Engineer: Which surface of this peptidase C39-like domain-containing protein does our 78-residue minibinder cover?

Target: MRSTQPIQRILAQGHFDGLCLIYSLFNAYKALRSPSDKASDFAYRNSNLWRRVIGNTPSLHNFVLGEGSDFGKLRNATDAKVKQAFIATCFEVMTDGSAVSPLVTSTDIEALTTMDFSKAVAILCVREKAEFEEGGMGEHWVAIVGRDDDAGVYLVACSYTNHSYGLNERQDTKTGRFYNTTIKVAGINKSTSYPNNINVIQLVPN

Starting binder: HLTAADKARIEELKAEMDEVKIDLMVSEALEQEFQAIYDDDPGNQEAKDQVAYNKARIAELMAELAGLKAELKEVRSR

Computed backbone of the complex, before any changes:
Amino acid sequence: MRSTQPIQRILAQGHFDGLCLIYSLFNAYKALRSPSDKASDFAYRNSNLWRRVIGNTPSLHNFVLGEGSDFGKLRNATDAKVKQAFIATCFEVMTDGSAVSPLVTSTDIEALTTMDFSKAVAILCVREKAEFEEGGMGEHWVAIVGRDDDAGVYLVACSYTNHSYGLNERQDTKTGRFYNTTIKVAGINKSTSYPNNINVIQLVPN
Amino acid sequence: HLTAADKARIEELKAEMDEVKIDLMVSEALEQEFQAIYDDDPGNQEAKDQVAYNKARIAELMAELAGLKAELKEVRSR
């Protein structure tokens, strides 16, 4: 039997600058999966999974078309229920046939400081003033996969900053999850985020 | 001004672009997943072959998408 491979690599969105939400969903799902999942089983299942998520998610079709779904409607705080339902549907597709079910809650930035990253991750859209390790990268969706209280940062899986596979990927020793950048805890605030746009995701055993 | 045939072609082009975008996203995700497997196990020939296949597929799909975008722009300008 070959040795178990690391399972959690951060997907880069490549040439699709408008699709960072979809890649954040994928990266959040990958972060929530057990580090003990075999990489070969994951890669085989993920070829079918990605096609099913992209091709079959009811609201995702408009997002893939690029016709306003990513740049307006899904980030509008007054539309939080529609956005939460869209995210929940995507996770239902990604967990279909598995031993877990998704639990998705949209809330505000205070949740990031108190949530239990051992069981949950978050996805959010940051505004262009948000500054990561590399500085500002404009408005986009990211996955927050951990918090380092000693360093005062969130651990981020960002599809934009990872255009070369494996570059800057580091592993959180608490969770085994991969991240490729950080943002200071104070760096997520009212000027760098949207109301009701901290989407907390947990995979709960059936 | 756009004819009924022009409007029909616009809808057809949008549908073709959707299929290309979906295929492109799948190929990019697969390339990244197999690249990770290969990085951890350079003896994995299947992973190596899948990386190469998906890289070539991405290039083909990007060219196809560019062609569809150009045709869509041309039809809309009639």
């Amino acid at each position: 039997m070959r040795s178990t491979q690391p399972i959690q690599r951060i997907l880069a969105q490549g040439h699709f600058d408008g699709l960072c939400l979809i890649y954040s969903l994928f990266n959040a799902y990958k972060a929530l999966r057990s580090p003990s999942d075999k990489a070969s089983d994951f890669a085989y299942r993920n070829s079918n999974l990605w096609r099913r998520v992209i091709g079959n998610t009811p609201s995702l079709h408009n997002f893939v078309l690029g016709e306003g779904s990513d740049f307006g409607k899904l980030r509008n705080a007054t539309d939080a229920k529609v956005k939460q339902a869209f995210i929940a549907t995507c996770f239902e597709v990604m967990t279909d046939g598995s031993a877990v079910s998704p639990l998705v809650t949209s809330t505000d930035i205070e949740a990031l400081t108190t949530m239990d990253f051992s069981k949950a991750v978050a996805i959010l859209c940051v505004r262009e003033k948000a500054e990561f390790e590399e500085g500002g990268m404009g408005e986009h969706w990211v996955a927050i996969v951990g918090r380092d209280d000693d360093a005062g940062v969130y651990l981020v899986a960002c599809s934009y900053t990872n255009h070369s596979y494996g570059l800057n990927e580091r592993q959180d020793t608490k969770t085994g999850r991969f991240y490729n950048t950080t943002i200071k805890v104070a760096g997520i605030n009212k000027s760098t985020s949207y109301p009701n746009n901290i989407n907390v995701i947990q995979l709960v055993p059936n | 001004h756009l004819t009924a045939a022009d409007k029909a072609r616009i809808e057809e082009l949008k549908a073709e672009m959707d299929e290309v975008k979906i295929d492109l996203m799948v190929s990019e995700a697969l390339e990244q997943e197999f690249q990770a497997i290969y990085d951890d196990d350079p003896g994995n020939q299947e992973a190596k072959d899948q990386v190469a296949y998906n890289k070539a597929r991405i290039a083909e799909l990007m060219a196809e998408l560019a062609g569809l975008k150009a045709e869509l722009k041309e039809v809309r300008s009639r």

Analyst: It covers a patch of helices and neighbouring loops that mixes hydrophobic and charged side chains. All structures and binding effects discussed here are computed, and none is measured.

Engineer: Take the start as the parent sequence. What about leucine 24 to isoleucine, methionine 25 to tryptophan and glutamate 28 to threonine?

Analyst: That candidate is predicted to bind more weakly. In the parent sequence, Leu24 and Met25 touch target Phe16, and Glu28 hydrogen-bonds to target His15. The candidate cannot be placed reliably, so the cause is unclear.

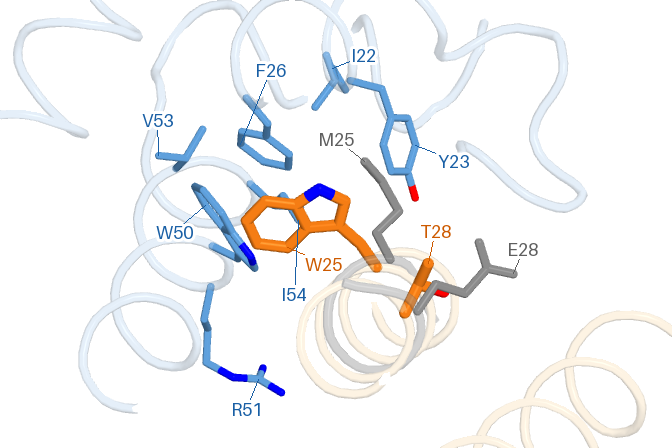
Methionine 25 to tryptophan and glutamate 28 to threonine, overlaid on the parent pose near target Tyr23 and Trp50, with old side chains gray, new ones orange and target residues blue. Throughout, dashed lines are the polar contacts of just the one model drawn; the description keeps to bonds found in a majority of the models.

Engineer: And aspartate 23 to asparagine, glutamate 28 to leucine and glycine 43 to methionine?

Analyst: These are expected to reduce affinity. No trustworthy pose emerges, but asparagine lacks the charge for Asp23's salt bridge to target Arg51, and leucine's side chain cannot hydrogen-bond to target His15. Either could matter.

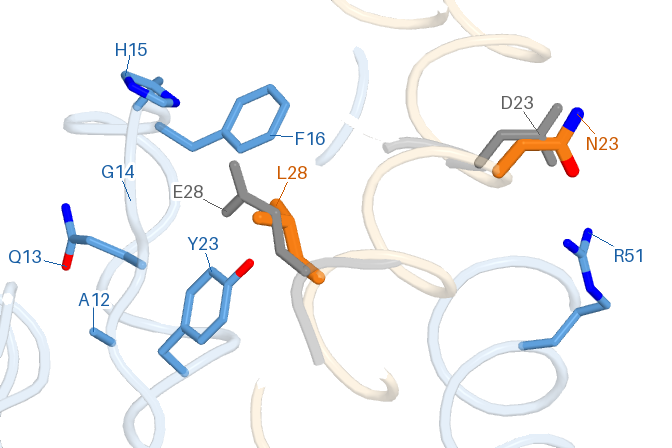
Glutamate 28 to leucine and aspartate 23 to asparagine, overlaid on the parent pose near target His15 and Arg51.

Engineer: What does glutamate 33 to aspartate do?

Analyst: It is predicted to be advantageous and joins the parent sequence. The salt bridge to target Lys30 persists, while packing shifts from target Phe42 to Ala43. The shorter acid may fit this gap better.

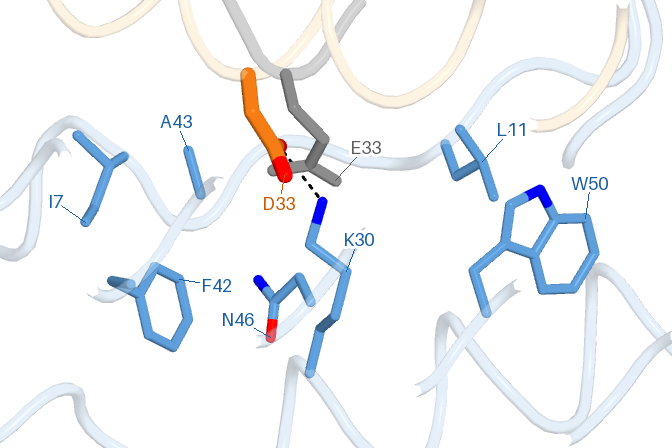
Glutamate 33 to aspartate, with target Lys30, Phe42 and Ala43.

Engineer: How about methionine 25 to leucine, glutamine 35 to tyrosine and glutamate 46 to asparagine?

Analyst: Together they are predicted to be severely damaging. Met25 lies among target Phe16, Leu19, Tyr23, Trp50 and Ile54. Binder Glu46 hydrogen-bonds to target Ser40 and Tyr44, while binder Gln35 has no lasting contact. The candidate's placement is uncertain, and no single change can be blamed.

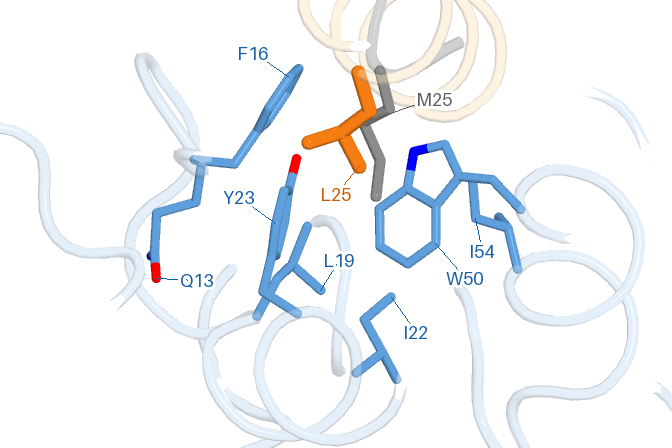
Methionine 25 to leucine, overlaid on the parent pose near target Phe16, Leu19 and Trp50.

Engineer: And lysine 21 to isoleucine, leucine 24 to isoleucine and methionine 25 to valine?

Analyst: This candidate is predicted to bind far more tightly and becomes the parent sequence. Ile21 keeps lysine's contacts with target Phe16 and Val64 and adds Leu60. Binder Ile24 stays on target Phe16, and Val25 exchanges methionine's broad reach for target Phe16 and Phe26. Binder Lys14 and Met17 also come to rest on target His61, though binder Ala29 leaves target Trp50. Compact, branched side chains plausibly suit this greasy patch, but their contributions cannot be separated.

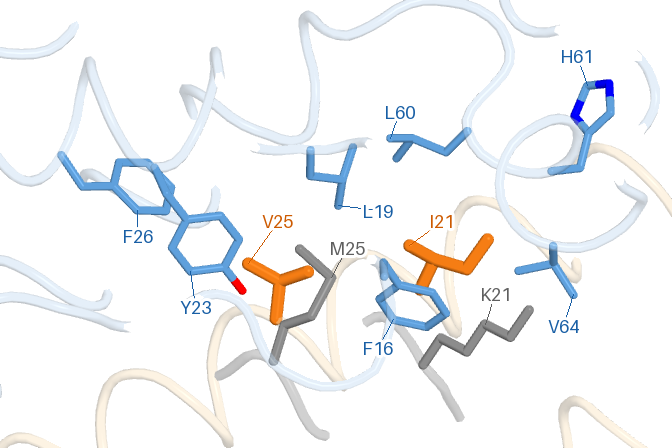
Methionine 25 to valine and lysine 21 to isoleucine, with target Phe16, Phe26, Leu60 and Val64.

Engineer: What about glutamate 28 to glutamine?

Analyst: It is predicted to be tolerated, but without a gain it is not kept. Glutamine retains the hydrogen bond to target Tyr23 and trades target His15 for the Gln13 backbone, suggesting that the charge is dispensable.

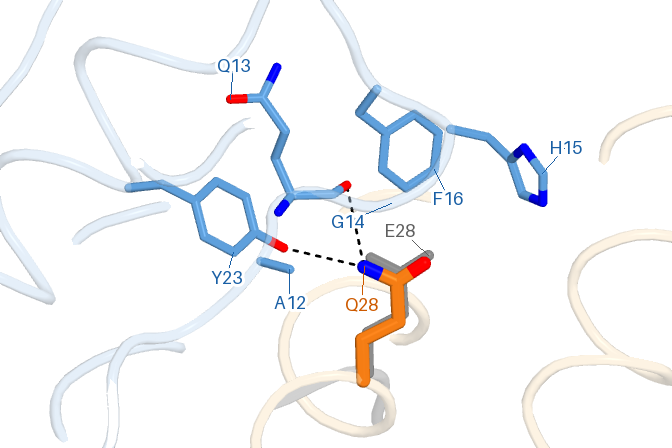
Glutamate 28 to glutamine, with target Gln13, His15 and Tyr23.

Engineer: And returning aspartate 33 to glutamate?

Analyst: The reversal is expected to reduce affinity. Both acids pair with target Lys30, and glutamate even adds packing on target Ala43. The contacts do not explain it, but aspartate is again preferred.

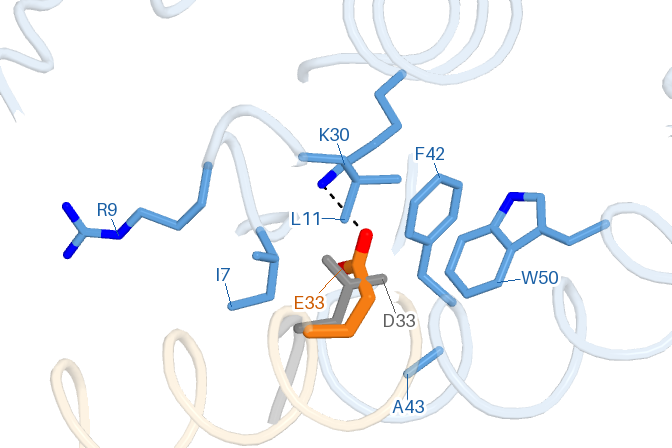
Aspartate 33 to glutamate, with target Lys30 and Ala43.

Engineer: How does leucine 30 to methionine fare?

Analyst: Predicted affinity is essentially unchanged, so leucine stays. Both flexible, nonpolar side chains rest against target Tyr44 and Ser47.

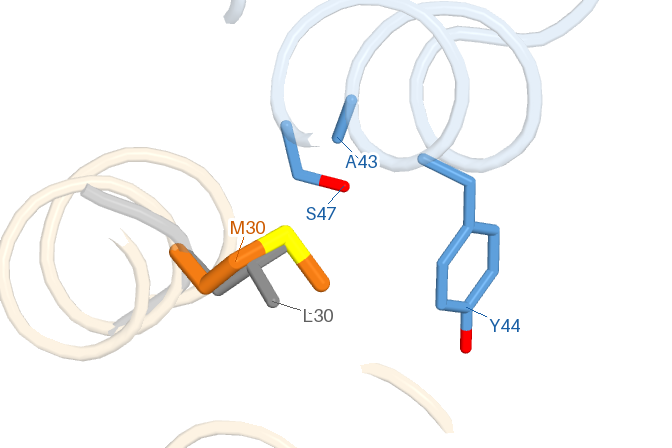
Leucine 30 to methionine, with target Tyr44 and Ser47.

Engineer: And leucine 30 to phenylalanine?

Analyst: That candidate is predicted to bind much more weakly. The ring keeps target Tyr44 but meets Ser40 instead of Ser47. Farther away, binder Asp18 and Lys69 lose hydrogen bonds to the target backbone at Leu60 and Val64, so the rigid ring may displace the whole binder.

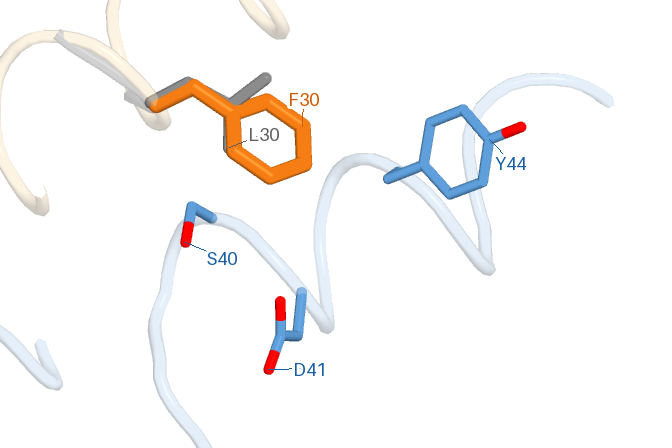
Leucine 30 to phenylalanine, with the parent binder overlaid on the new pose near target Ser40 and Tyr44.

Engineer: What about aspartate 40 to isoleucine, methionine 62 to glycine and arginine 76 to lysine?

Analyst: The set is predicted to be tolerated, and the parent sequence stands. Asp40 only grazes target Arg9, whereas Ile40 meets target Pro6. Met62's contact with target His15 and Arg76's salt bridge to target Glu67 disappear. These may be minor, or the effects may cancel.

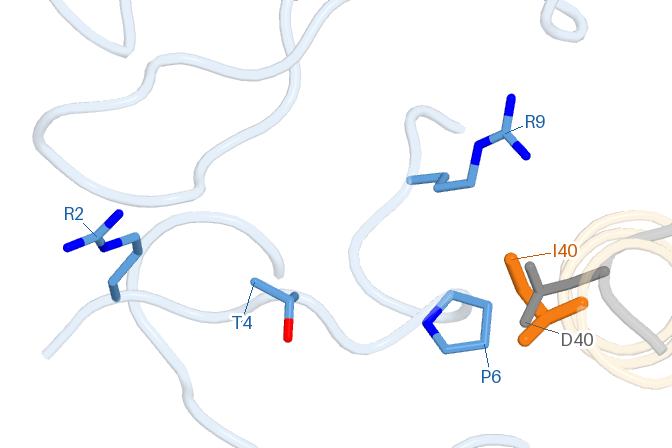
Aspartate 40 to isoleucine, with target Pro6 and Arg9.

Engineer: And aspartate 33 to glutamine?

Analyst: This is expected to reduce affinity sharply. Neutral glutamine loses the salt bridge to target Lys30 and finds no stable partner, while binder Gln50 leaves target Tyr44. Negative charge appears important here.

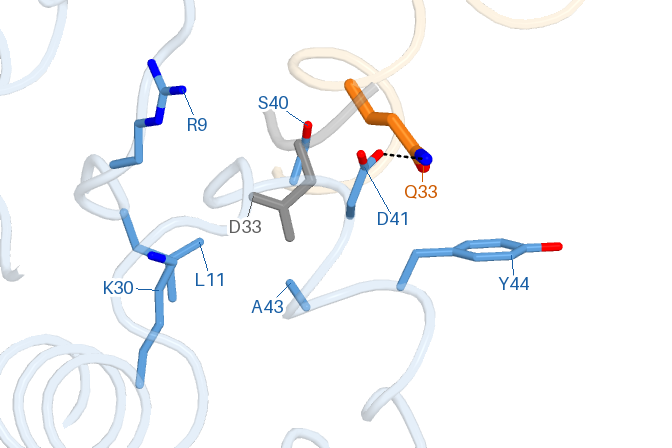
Aspartate 33 to glutamine, with target Lys30, Ala43 and Tyr44.

Engineer: Suppose aspartate 33 to glutamine comes with phenylalanine 34 to valine and aspartate 40 to tryptophan?

Analyst: The combination is predicted to be damaging. The bridge to target Lys30 is again absent, and Val34 loses phenylalanine's packing on target Ser40, Ala43 and Tyr44. Binder Trp40 reaches target Thr4, Gln5 and Pro6, which might explain why the setback is milder than with glutamine alone.

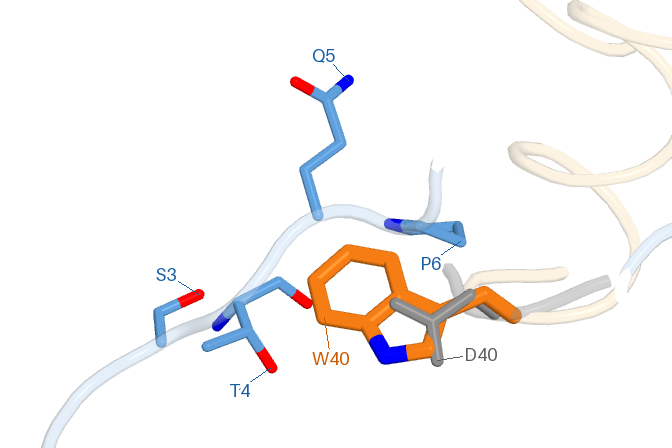
Aspartate 40 to tryptophan, with the parent binder overlaid on the new pose near target Thr4, Gln5 and Pro6.

Engineer: How about valine 25 to tyrosine, valine 26 to asparagine and aspartate 40 to histidine?

Analyst: That candidate is predicted to bind far more weakly. Tyr25 leaves target Phe26 for the contacts methionine had, Asn26 adds a hydrogen bond to target Ser47, and His40 merely brushes the target. Yet binder Asp18 loses its bond to the backbone of target Leu60. Extra local contact may come at the expense of overall fit.

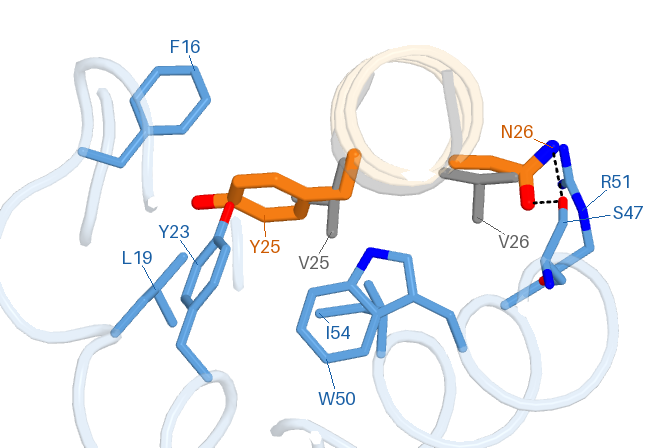
Valine 25 to tyrosine and valine 26 to asparagine, with target Phe16, Ser47, Trp50 and Arg51.

Engineer: What does isoleucine 22 to valine do?

Analyst: Expected affinity stays about level, and isoleucine remains. Valine holds target Arg51 and Ile54 but gives up Gly55 and Leu60, so the extra reach seems unnecessary.

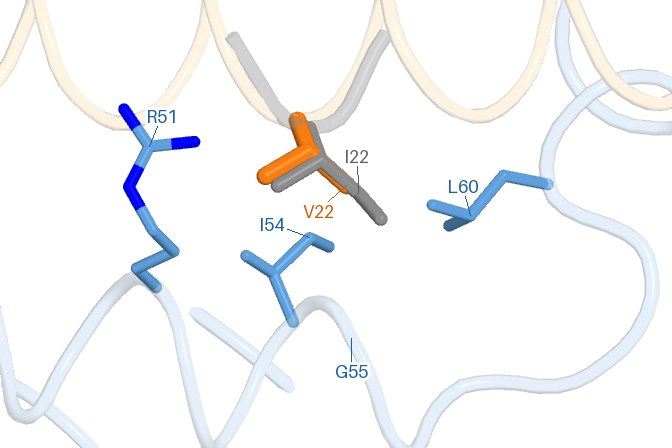
Isoleucine 22 to valine, with target Arg51, Ile54, Gly55 and Leu60.

Engineer: And valine 26 to tyrosine?

Analyst: It is predicted to be very damaging. Tyrosine keeps target Arg51 and adds Ser47 and Asn48, but binder Glu28 loses its hydrogen bond to target Tyr23, and binder Ala29 leaves target Leu11. The bulk may unseat the helix.

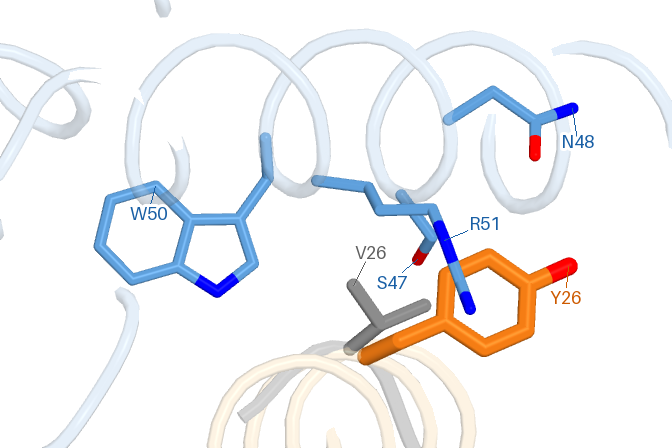
Valine 26 to tyrosine, with target Ser47, Asn48 and Arg51.

Engineer: What about aspartate 23 to glutamate, valine 25 to isoleucine and arginine 76 to lysine?

Analyst: These are predicted to be tolerated and are not carried forward. The conserved charges keep their salt bridges to target Arg51 and Glu67. Binder Ile25, still compact and branched, stays on target Phe16 and swaps Phe26 for Leu19 and Ile54.

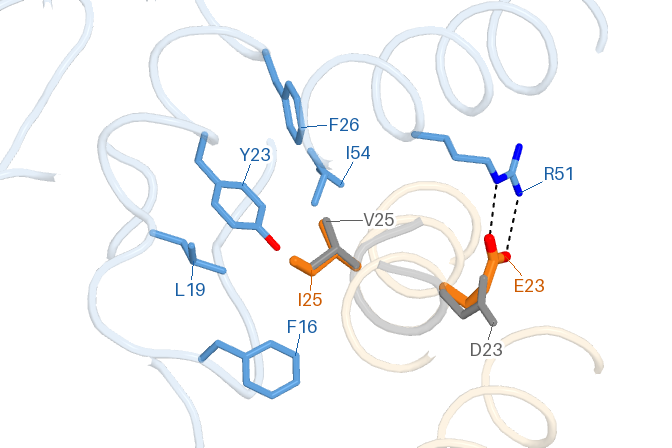
Valine 25 to isoleucine and aspartate 23 to glutamate, with target Phe16, Leu19, Arg51 and Ile54.

Engineer: Which sequence ranks highest overall?

Analyst: The one carrying lysine 21 to isoleucine, leucine 24 to isoleucine, methionine 25 to valine and glutamate 33 to aspartate. It is predicted to bind far more tightly than the start, with a confidently modelled interface.

Final binder: HLTAADKARIEELKAEMDEVIIDIVVSEALEQDFQAIYDDDPGNQEAKDQVAYNKARIAELMAELAGLKAELKEVRSR

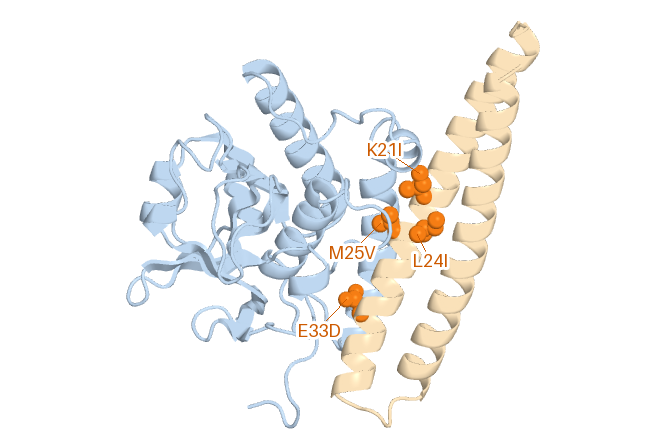
The final complex, with the target pale blue, the binder pale orange and side chains that differ from the start as orange spheres.

Engineer: So what does this target want from a binder?

Analyst: The predictions favor an interface carried mainly by the binder's first helix. Branched hydrophobic residues at binder positions 21, 24 and 25, supported as a group, cover the patch around target Phe16. At binder position 33, facing target Lys30, aspartate ranks above glutamate and far above glutamine. The best model also has binder Asp18 bonded to target Leu60 and His61, binder Asp23 paired with target Arg51, and binder Phe34 against target Tyr44.

Other binder positions allow some latitude: glutamate or glutamine at 28, isoleucine or valine at 22, and leucine or methionine at 30. The predictions argue against removing the charge at 33 and against aromatic rings at 26 or 30, and possibly at 25, where rings appear only alongside other changes. A larger side chain can touch more of this target while the binder as a whole fits less well.